The target is an acyl carrier protein from Streptomyces.

Target sequence: MTYHELTEMLATRFGVARDRMRPEATFTDVGLESLAVAELSVIVSEHTEGDTELLPSMSLASAAAAC

Starting antibody Fv, with heavy (HC) and light (LC) chains each numbered sequentially: VH: QVQLVQSGSELKKPGASVKVSCKASGYTSTRYVTHWVRQAPGQGLEWMGWINTNTGETTYADDFKGRFVFSLDTSVSTAYLQISSLKAEDTAVYYCARSRVGSGILRYWGQGTLVTVSS VL: DIVMTQSPLSLPVTPGEPASISCKSSQSLFDPRLNINELAWYLQKPGQSPQLLIYWADDRRSGVPDRFSGSGSGTDFTLKISRVEAEDVGVYYCKQGLSGIAFGQGTKLEIK

Predicted starting complex, target first:
């Protein structure tokens, strides 16, 4: 999953403001709590047909690379 | 890529048994379930149940509790549907399909196996 | 058990024209755990296995043309084809995945 694809998903599904998103920001930095990140992991896994586990402490860049 | 390849068509008499195979390839995880879906000639799709490809746990739809048995051989990545005491009404195409555990999204489908039961 | 009801069951369409298929469930398909509706659309082309088009009511599977779109929530869902092509012929099924699995009766799309 590209960084752009991830940020589009965060903006459209989770309401994350685009100006809060940057590659080095964590999910916590952009205002997502652990339950939201767990929900995101399920959505990303189904979308990518993979087995992704995302954590609140991951940066957006690291998360996109992990997908 | 994930592929599901089913065994060939079967012609059976009433009272016989049949065992349909569904071999999977291209998987990198065991977090899937195999579903079985029946389609009688000219009819719609009918979900029969699923088997967890890791644990072997099964769930059968109500109409398929009894003569229909799901099983696995994990050494060859193959799921099986066995139908005993075949009846003419069992004549159908039988599909295997796969989803993730906890998901009902049937992303991968076998080519189908025609079972014909004729007296 | 959740009953899925499709309409129409037969849908003749002129090439290039839009098509719309309705699917209604006897119970809400909303899953609050994932904030999604457990509704998918499949196409079975003549002589082929079913193939997934849309999942979670409105998510297109990778490789499905964007002329296919899904919408709806709760108990009422719609599949739309903005411009029908000859390759779109076949039987369309909605399917619930909230409590077990159940398919609709199917909608046969034909070119007239």
């Amino acid at each position: 999953m590209t960084y752009h694809e991830l940020t589009e998903m965060l903006a459209t599904r989770f309401g994350v403001a685009r100006d809060r998103m940057r590659p080095e920001a964590t999910f916590t930095d952009v205002g997502l709590e652990s339950l939201a990140v767990a929900e995101l992991s399920v959505i990303v896994s189904e979308h990518t047909e993979g087995d992704t586990e995302l954590l609140p402490s991951m940066s957006l860049a690291s998360a996109a690379a992990a997908c | 890529q994930v592929q599901l390849v089913q065994s060939g068509s079967e012609l059976k008499k009433p009272g016989a048994s049949v065992k349909v195979s569904c071999k999977a390839s291209g998987y990198t995880s065991t977090r899937y379930v195999t579903h079985w879906v029946r389609q009688a000639p000219g009819q719609g799709l009918e979900w029969m149940g699923w088997i967890n490809t890791n644990t072997g746990e099964t769930t059968y739809a109500d109409d398929f509790k009894g003569r229909f048995v799901f099983s696995l051989d994990t050494s060859v990545s193959t799921a099986y549907l066995q139908i005993s005491s075949l009846k003419a009404e069992d004549t159908a195409v039988y599909y295997c399909a796969r989803s993730r555990v906890g998901s009902g999204i049937l992303r991968y489908w076998g080519q189908g196996t025609l079972v014909t039961v004729s007296s | 058990d959740i009953v899925m009801t499709q309409s129409p069951l037969s849908l003749p369409v002129t090439p290039g024209e839009p098509a719309s298929i309705s699917c209604k469930s006897s119970q809400s398909l909303f899953d609050p755990r994932l904030n999604i509706n457990e509704l998918a659309w499949y196409l079975q082309k003549p002589g082929q296995s079913p193939q997934l088009l849309i999942y979670w009511a409105d998510d297109r599977r990778s490789g499905v043309p964007d002329r296919f779109s899904g919408s709806g929530s709760g108990t009422d869902f719609t599949l739309k084809i903005s411009r029908v092509e000859a390759e779109d012929v076949g039987v369309y099924y909605c399917k619930q995945g909230l409590s077990g699995i159940a398919f609709g009766q199917g909608t046969k799309l034909e070119i007239k």

All structures and changes in binding described here are computational predictions, and none was checked by measurement.

## Candidate 1: HC R107Y/LC D59W

These mutations swapped charged residues for aromatic ones. HC Arg107, in CDR-H3, had formed salt bridges with the target's Glu46 and Glu49, while LC Asp59, in CDR-L2, had paired with target Arg13.

Predicted affinity fell, and the starting design remained the template. The complex could not be modelled reliably. Losing complementary charges is a plausible cause, though either mutation could be responsible.

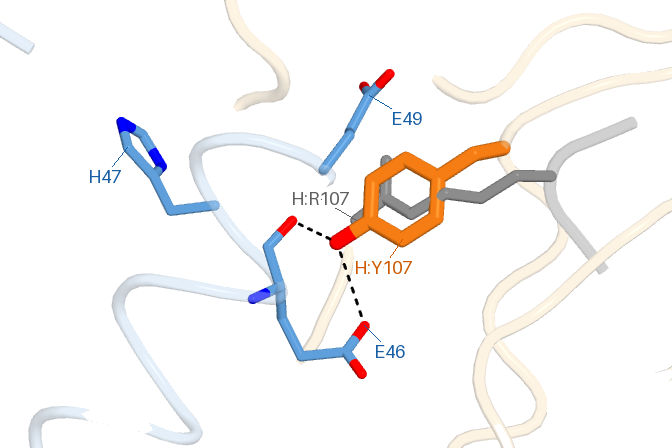
HC R107Y near Glu46, His47 and Glu49, with the old side chain in gray, the new one in orange and target residues in blue. Dashes in these pictures mark polar contacts in a single prediction; the text goes by what most predictions agree on, which may be fewer bonds.

## Candidate 2: HC R31S/S103G/R107S, LC R33K

HC Ser103 had hydrogen-bonded to target Glu46, alongside the salt bridges of HC Arg107. HC Arg31 and LC Arg33 had only grazed the target's Asp51 and Glu39, respectively.

The calculation disfavored this set, and it was dropped. No dependable structure emerged, but glycine and serine cannot reproduce the old side-chain bonds to Glu46, which may explain the loss.

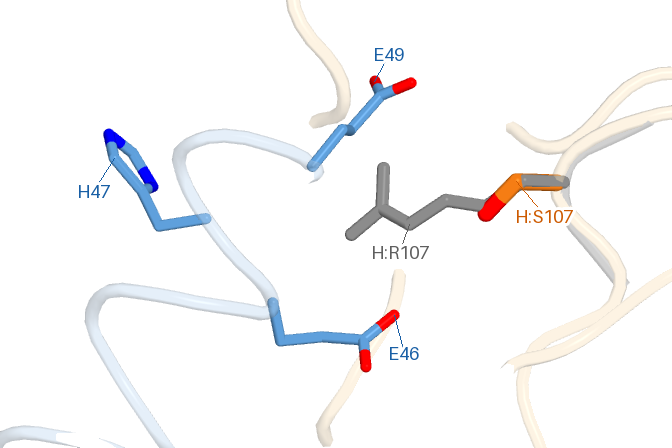
HC R107S, laid onto the template's pose, beside target Glu46, His47 and Glu49.

## Candidate 3: HC S29N/LC L34W

HC Ser29 had brushed target Asp51, and LC Leu34, in CDR-L1, had rested against target Val42.

Predicted binding was about the same, so the template stayed. HC Asn29 remained peripheral, while LC Trp34 lay against the target's Phe14, Glu39 and Ile43. LC Asn35 gained hydrogen bonds to target Thr12 and Arg13, but those to Glu49 and His47 from HC Tyr108 and LC Tyr55 disappeared. Gains and losses may have cancelled.

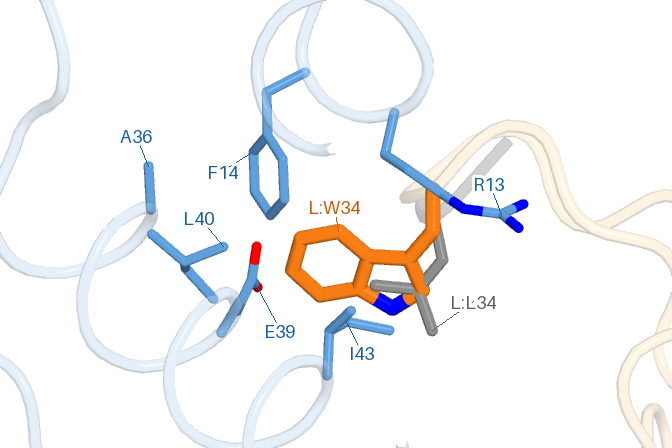
LC L34W near target Phe14, Glu39 and Ile43, with the old binder laid onto the new pose.

## Candidate 4: LC D59Y

Here tyrosine replaced the LC aspartate that had formed a salt bridge with target Arg13.

This candidate was expected to be a stronger binder and became the template. LC Tyr59 leaned on the target's Arg13 and Ile43. At target Glu49, HC Tyr108 gained packing and LC Arg61 lost its salt bridge. An aromatic ring can cover both isoleucine and the hydrocarbon stem of arginine, which was probably worth more than the exposed charge pairs.

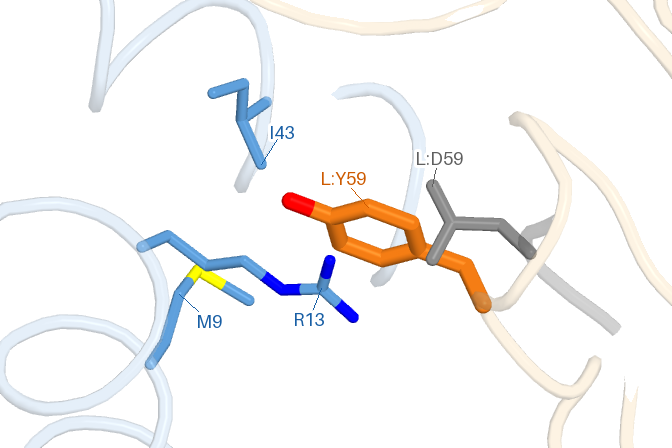
LC D59Y with target Met9, Arg13 and Ile43.

## Candidate 5: LC R61K

LC Arg61, in CDR-L2, no longer made any lasting contact with the target.

Changing it to lysine left predicted affinity essentially unchanged, and the template was retained. Lysine also stayed clear of the target, so this charge-preserving swap probably had little to affect.

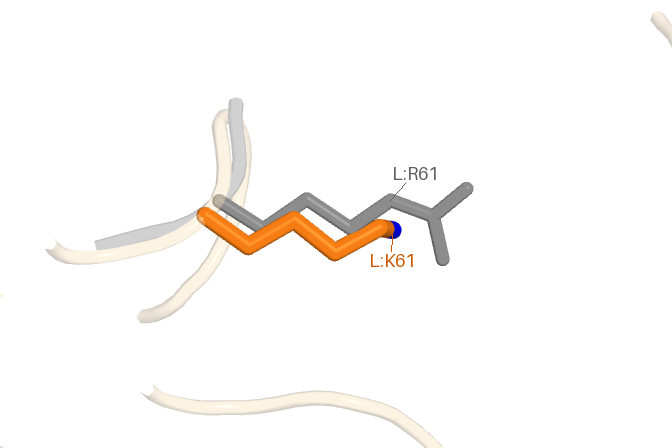
LC R61K, with no target residue close enough to draw.

## Candidate 6: HC I105K, LC R33K/Y59N/R60H

HC Ile105 had sat against target Glu46, and LC Tyr59 against Arg13 and Ile43. LC Arg33 and Arg60 had only skimmed the target's Glu39 and His47, respectively.

Predicted binding was much weaker, and nothing was carried forward. The binding geometry was too uncertain to interpret. Replacing the isoleucine and tyrosine with more polar residues may have cost useful packing, but no single mutation can be blamed.

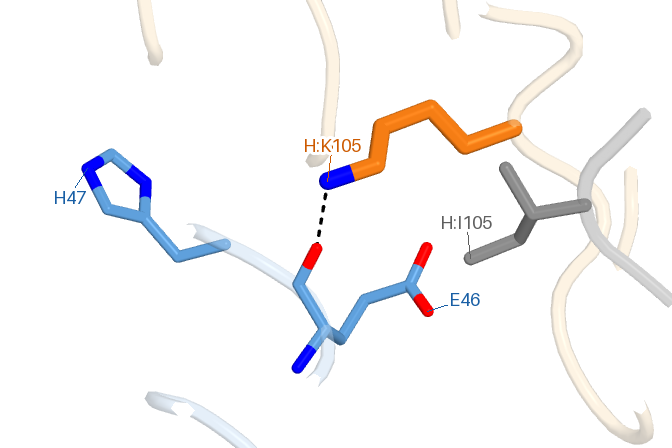
HC I105K beside target Glu46 and His47.

## Candidate 7: HC V33L/G104D, LC W56E/R61K

Of the residues changed, only LC Trp56, in CDR-L2, had steadily touched the target, covering Ile43 and Glu46.

Predicted affinity rose, and the whole set entered the template. The binder shifted, and LC Glu56 formed a salt bridge with target Arg13 and a hydrogen bond with His47. LC Arg33 paired with target Glu39, LC Leu34 moved from Val42 onto Phe14 and Ile43, and HC Tyr108 let go of Glu49.

The other new side chains made little or no contact. That makes LC Glu56 the likeliest contributor, although this candidate did not isolate it.

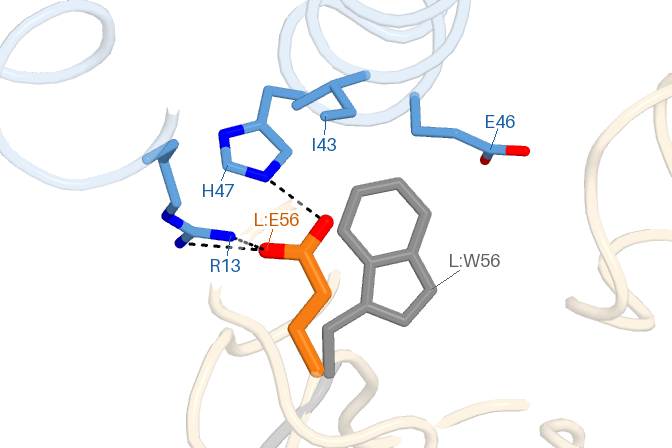
LC W56E among target Arg13, Ile43, Glu46 and His47.

## Candidate 8: HC R100K/S103A, LC L34Y/E56D

HC Arg100, in CDR-H3, had formed a salt bridge with target Glu46 and a hydrogen bond to the Gly50 backbone, while HC Ser103 also bonded to Glu46. LC Leu34 had touched the target's Phe14, Glu39 and Ile43, and LC Glu56 had linked Arg13 and His47.

The calculation strongly disfavored the combination, which was discarded without yielding a trustworthy pose. Lysine and aspartate preserve charge but change reach and hydrogen-bond geometry, and alanine lacks serine's hydroxyl. Any of these changes, or the bulkier tyrosine, could have mattered.

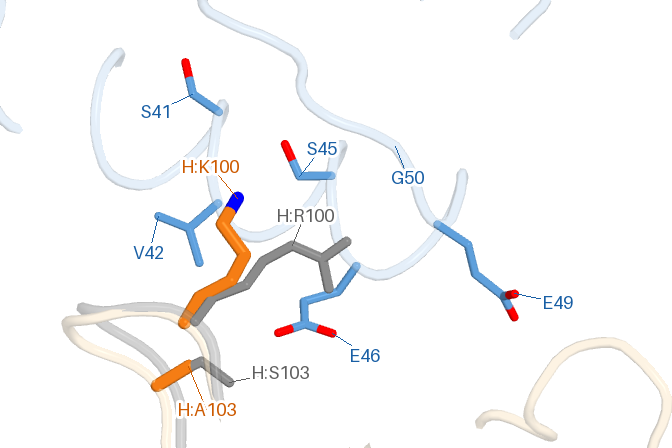
HC R100K/S103A, laid onto the template's pose, near target Ser45, Glu46 and Gly50.

## Candidate 9: LC L34I/I36T

Both mutations fell in CDR-L1, where Leu34 had lain against the target's Phe14, Glu39 and Ile43, and Ile36 against Arg13.

Predicted binding was much stronger, making this the new template. LC Ile34 kept the same neighbors, while LC Thr36 hydrogen-bonded to target Arg13. A hydroxyl plausibly suits arginine's polar tip better than a hydrocarbon does, and isoleucine's branching may fit the adjacent patch better. The two effects were not separated.

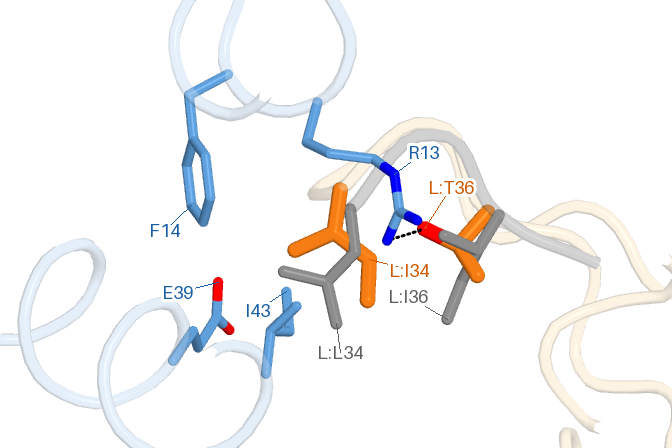
LC L34I/I36T with target Arg13, Phe14, Glu39 and Ile43.

## Candidate 10: HC R100S/LC Y59R

HC Arg100 had engaged target Glu46 and the backbones of Ser45 and Gly50. LC Tyr59 had by now settled against target His47.

Predicted affinity fell sharply, so the template stood. LC Arg59 hydrogen-bonded to His47, but HC Ser100 hardly reached Ser45. Target Glu46 also lost its salt bridge with HC Arg107 and ended up near the like-charged LC Glu56, while HC Thr30 lost its bond to Asp51. Stripping Glu46 of positive partners probably did much of the damage.

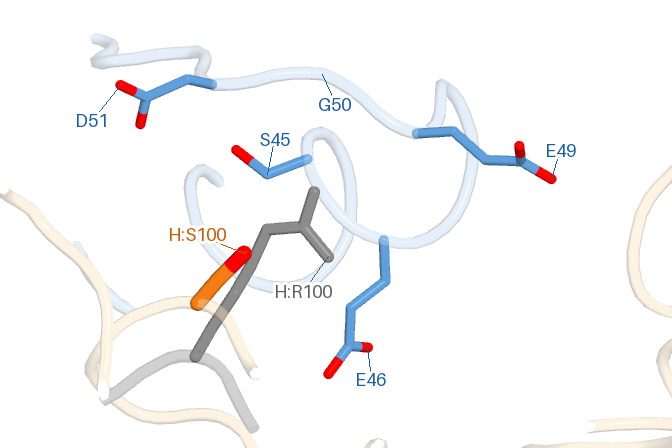
HC R100S near target Ser45, Glu46 and Gly50.

## Candidate 11: HC T30I

HC Thr30, in CDR-H1, had hydrogen-bonded to Asp51 in a target loop.

The calculation showed no real preference, and threonine was kept. Isoleucine simply rested against Asp51, suggesting that this peripheral hydrogen bond was easy to replace.

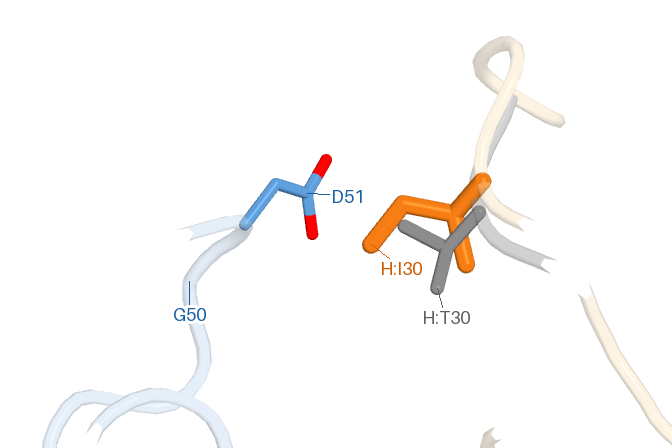
HC T30I beside target Gly50 and Asp51.

## Candidate 12: LC I34L/S62R

LC Ile34 had contacted the target's Phe14, Glu39 and Ile43, while LC Ser62, in CDR-L2, had bonded to Glu49 through its own backbone.

This candidate was expected to be a much weaker binder and was set aside. LC Arg62 added a salt bridge with Glu49. However, the restored LC Leu34 bonded to target Arg13 through its backbone and missed Phe14, and LC Thr36 lost its hydrogen bond to Arg13. The disturbed CDR-L1 fit may have outweighed the new charge pair, though arginine could have carried its own cost.

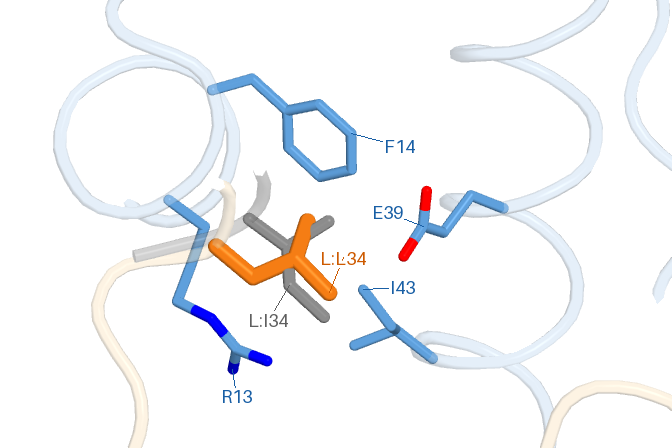
LC I34L with target Arg13, Phe14, Glu39 and Ile43.

## Candidate 13: LC E56Y

Tyrosine replaced the LC glutamate that had linked the target's Arg13 and His47.

Predicted binding weakened greatly, and glutamate stayed in the template. LC Tyr56 covered target Ile43 and Glu46, as tryptophan once had, and the pose shifted. Target Glu49 gained contacts with HC Arg100 and Tyr108 but lost its salt bridge with HC Arg107. This single change supports the idea that glutamate's polar links hold a better arrangement than an aromatic ring does.

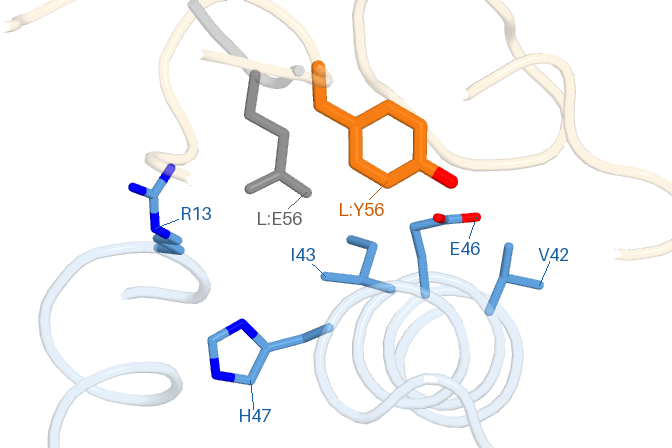
LC E56Y among target Arg13, Ile43, Glu46 and His47.

## Candidate 14: HC R107N

HC Arg107 had formed salt bridges with the target's Glu46 and Glu49 and also bonded to the Glu46 backbone.

With asparagine, predicted affinity dropped steeply, and the mutation was rejected. HC Asn107 managed only a hydrogen bond to Glu46. A short, neutral side chain apparently could not span the glutamates or offset their charge, consistent with candidates 1 and 2.

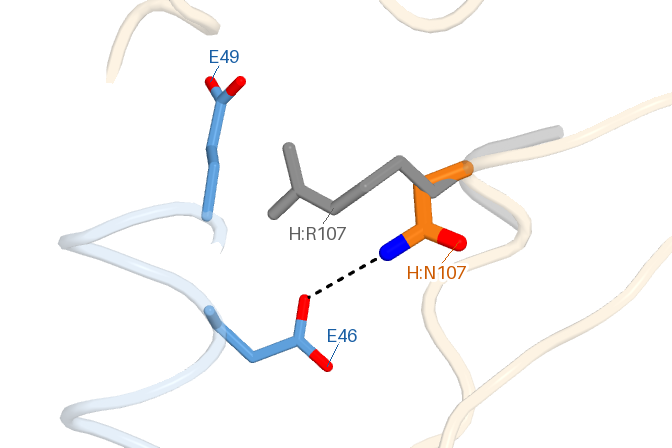
HC R107N with target Glu46 and Glu49.

## Candidate 15: HC S103D

HC Ser103, in CDR-H3, had offered its hydroxyl to target Glu46.

Aspartate was heavily disfavored by the calculation, leaving the template unchanged. No reliable pose was found, but replacing a hydrogen-bond donor with a negative charge beside a glutamate would likely cause repulsion.

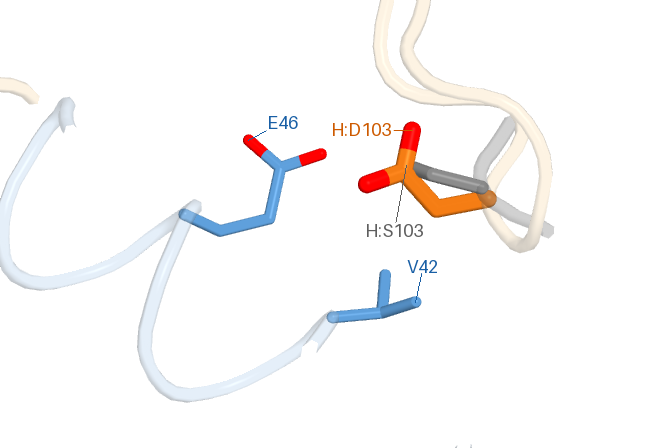
HC S103D, laid onto the template's pose, near target Val42 and Glu46.

## Candidate 16: HC Y27L

HC Tyr27, in CDR-H1, had made no persistent contact with the target.

Predicted binding held roughly level with leucine, and the mutation was not adopted. Leucine did not engage the target either, which probably explains the indifference.

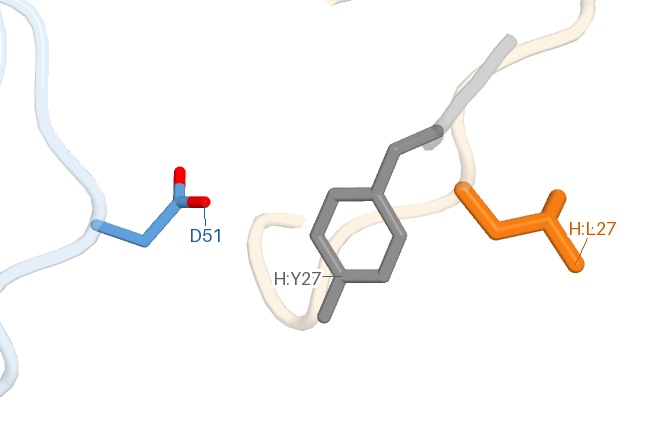
HC Y27L with target Asp51.

## The resulting design

Candidate 9 was the best overall, carrying HC V33L/G104D and LC L34I/I36T/W56E/D59Y/R61K. Its interface was modelled with confidence, and it was expected to be a much stronger binder than the starting design.

Final sequence: VH: QVQLVQSGSELKKPGASVKVSCKASGYTSTRYLTHWVRQAPGQGLEWMGWINTNTGETTYADDFKGRFVFSLDTSVSTAYLQISSLKAEDTAVYYCARSRVGSDILRYWGQGTLVTVSS VL: DIVMTQSPLSLPVTPGEPASISCKSSQSLFDPRINTNELAWYLQKPGQSPQLLIYEADYRKSGVPDRFSGSGSGTDFTLKISRVEAEDVGVYYCKQGLSGIAFGQGTKLEIK

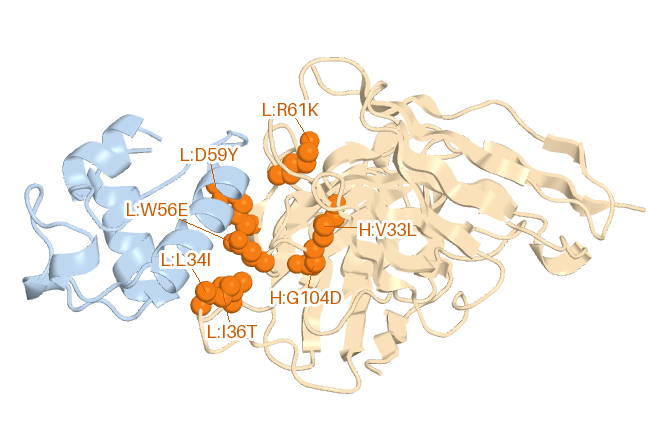
The final complex, with the target in pale blue, the binder in pale orange and side chains that differ from the start as orange spheres.

## What this target wants

The predictions favored positive charge and hydrogen-bond donors around the target's helical Glu46 and nearby loop residue Glu49. CDR-H3 supplied these through Arg100, Arg107 and Ser103, with Ile105 adding packing. The evidence was clearest for HC Arg107 and Ser103, which were each tested alone.

On the light chain, the calculations preferred glutamate at position 56, linking target Arg13 and His47, and tyrosine over aspartate at 59. They also favored the pairing of hydrophobic LC Ile34, against target Phe14 and Ile43, with polar LC Thr36 at Arg13. The substitutions tried at HC 27, HC 30 and LC 61 made little predicted difference.

The predictions argued against removing the CDR-H3 arginines, placing an acid at HC 103 or returning an aromatic ring to LC 56. They also cautioned against trading the CDR-L1 fit for an extra salt bridge elsewhere.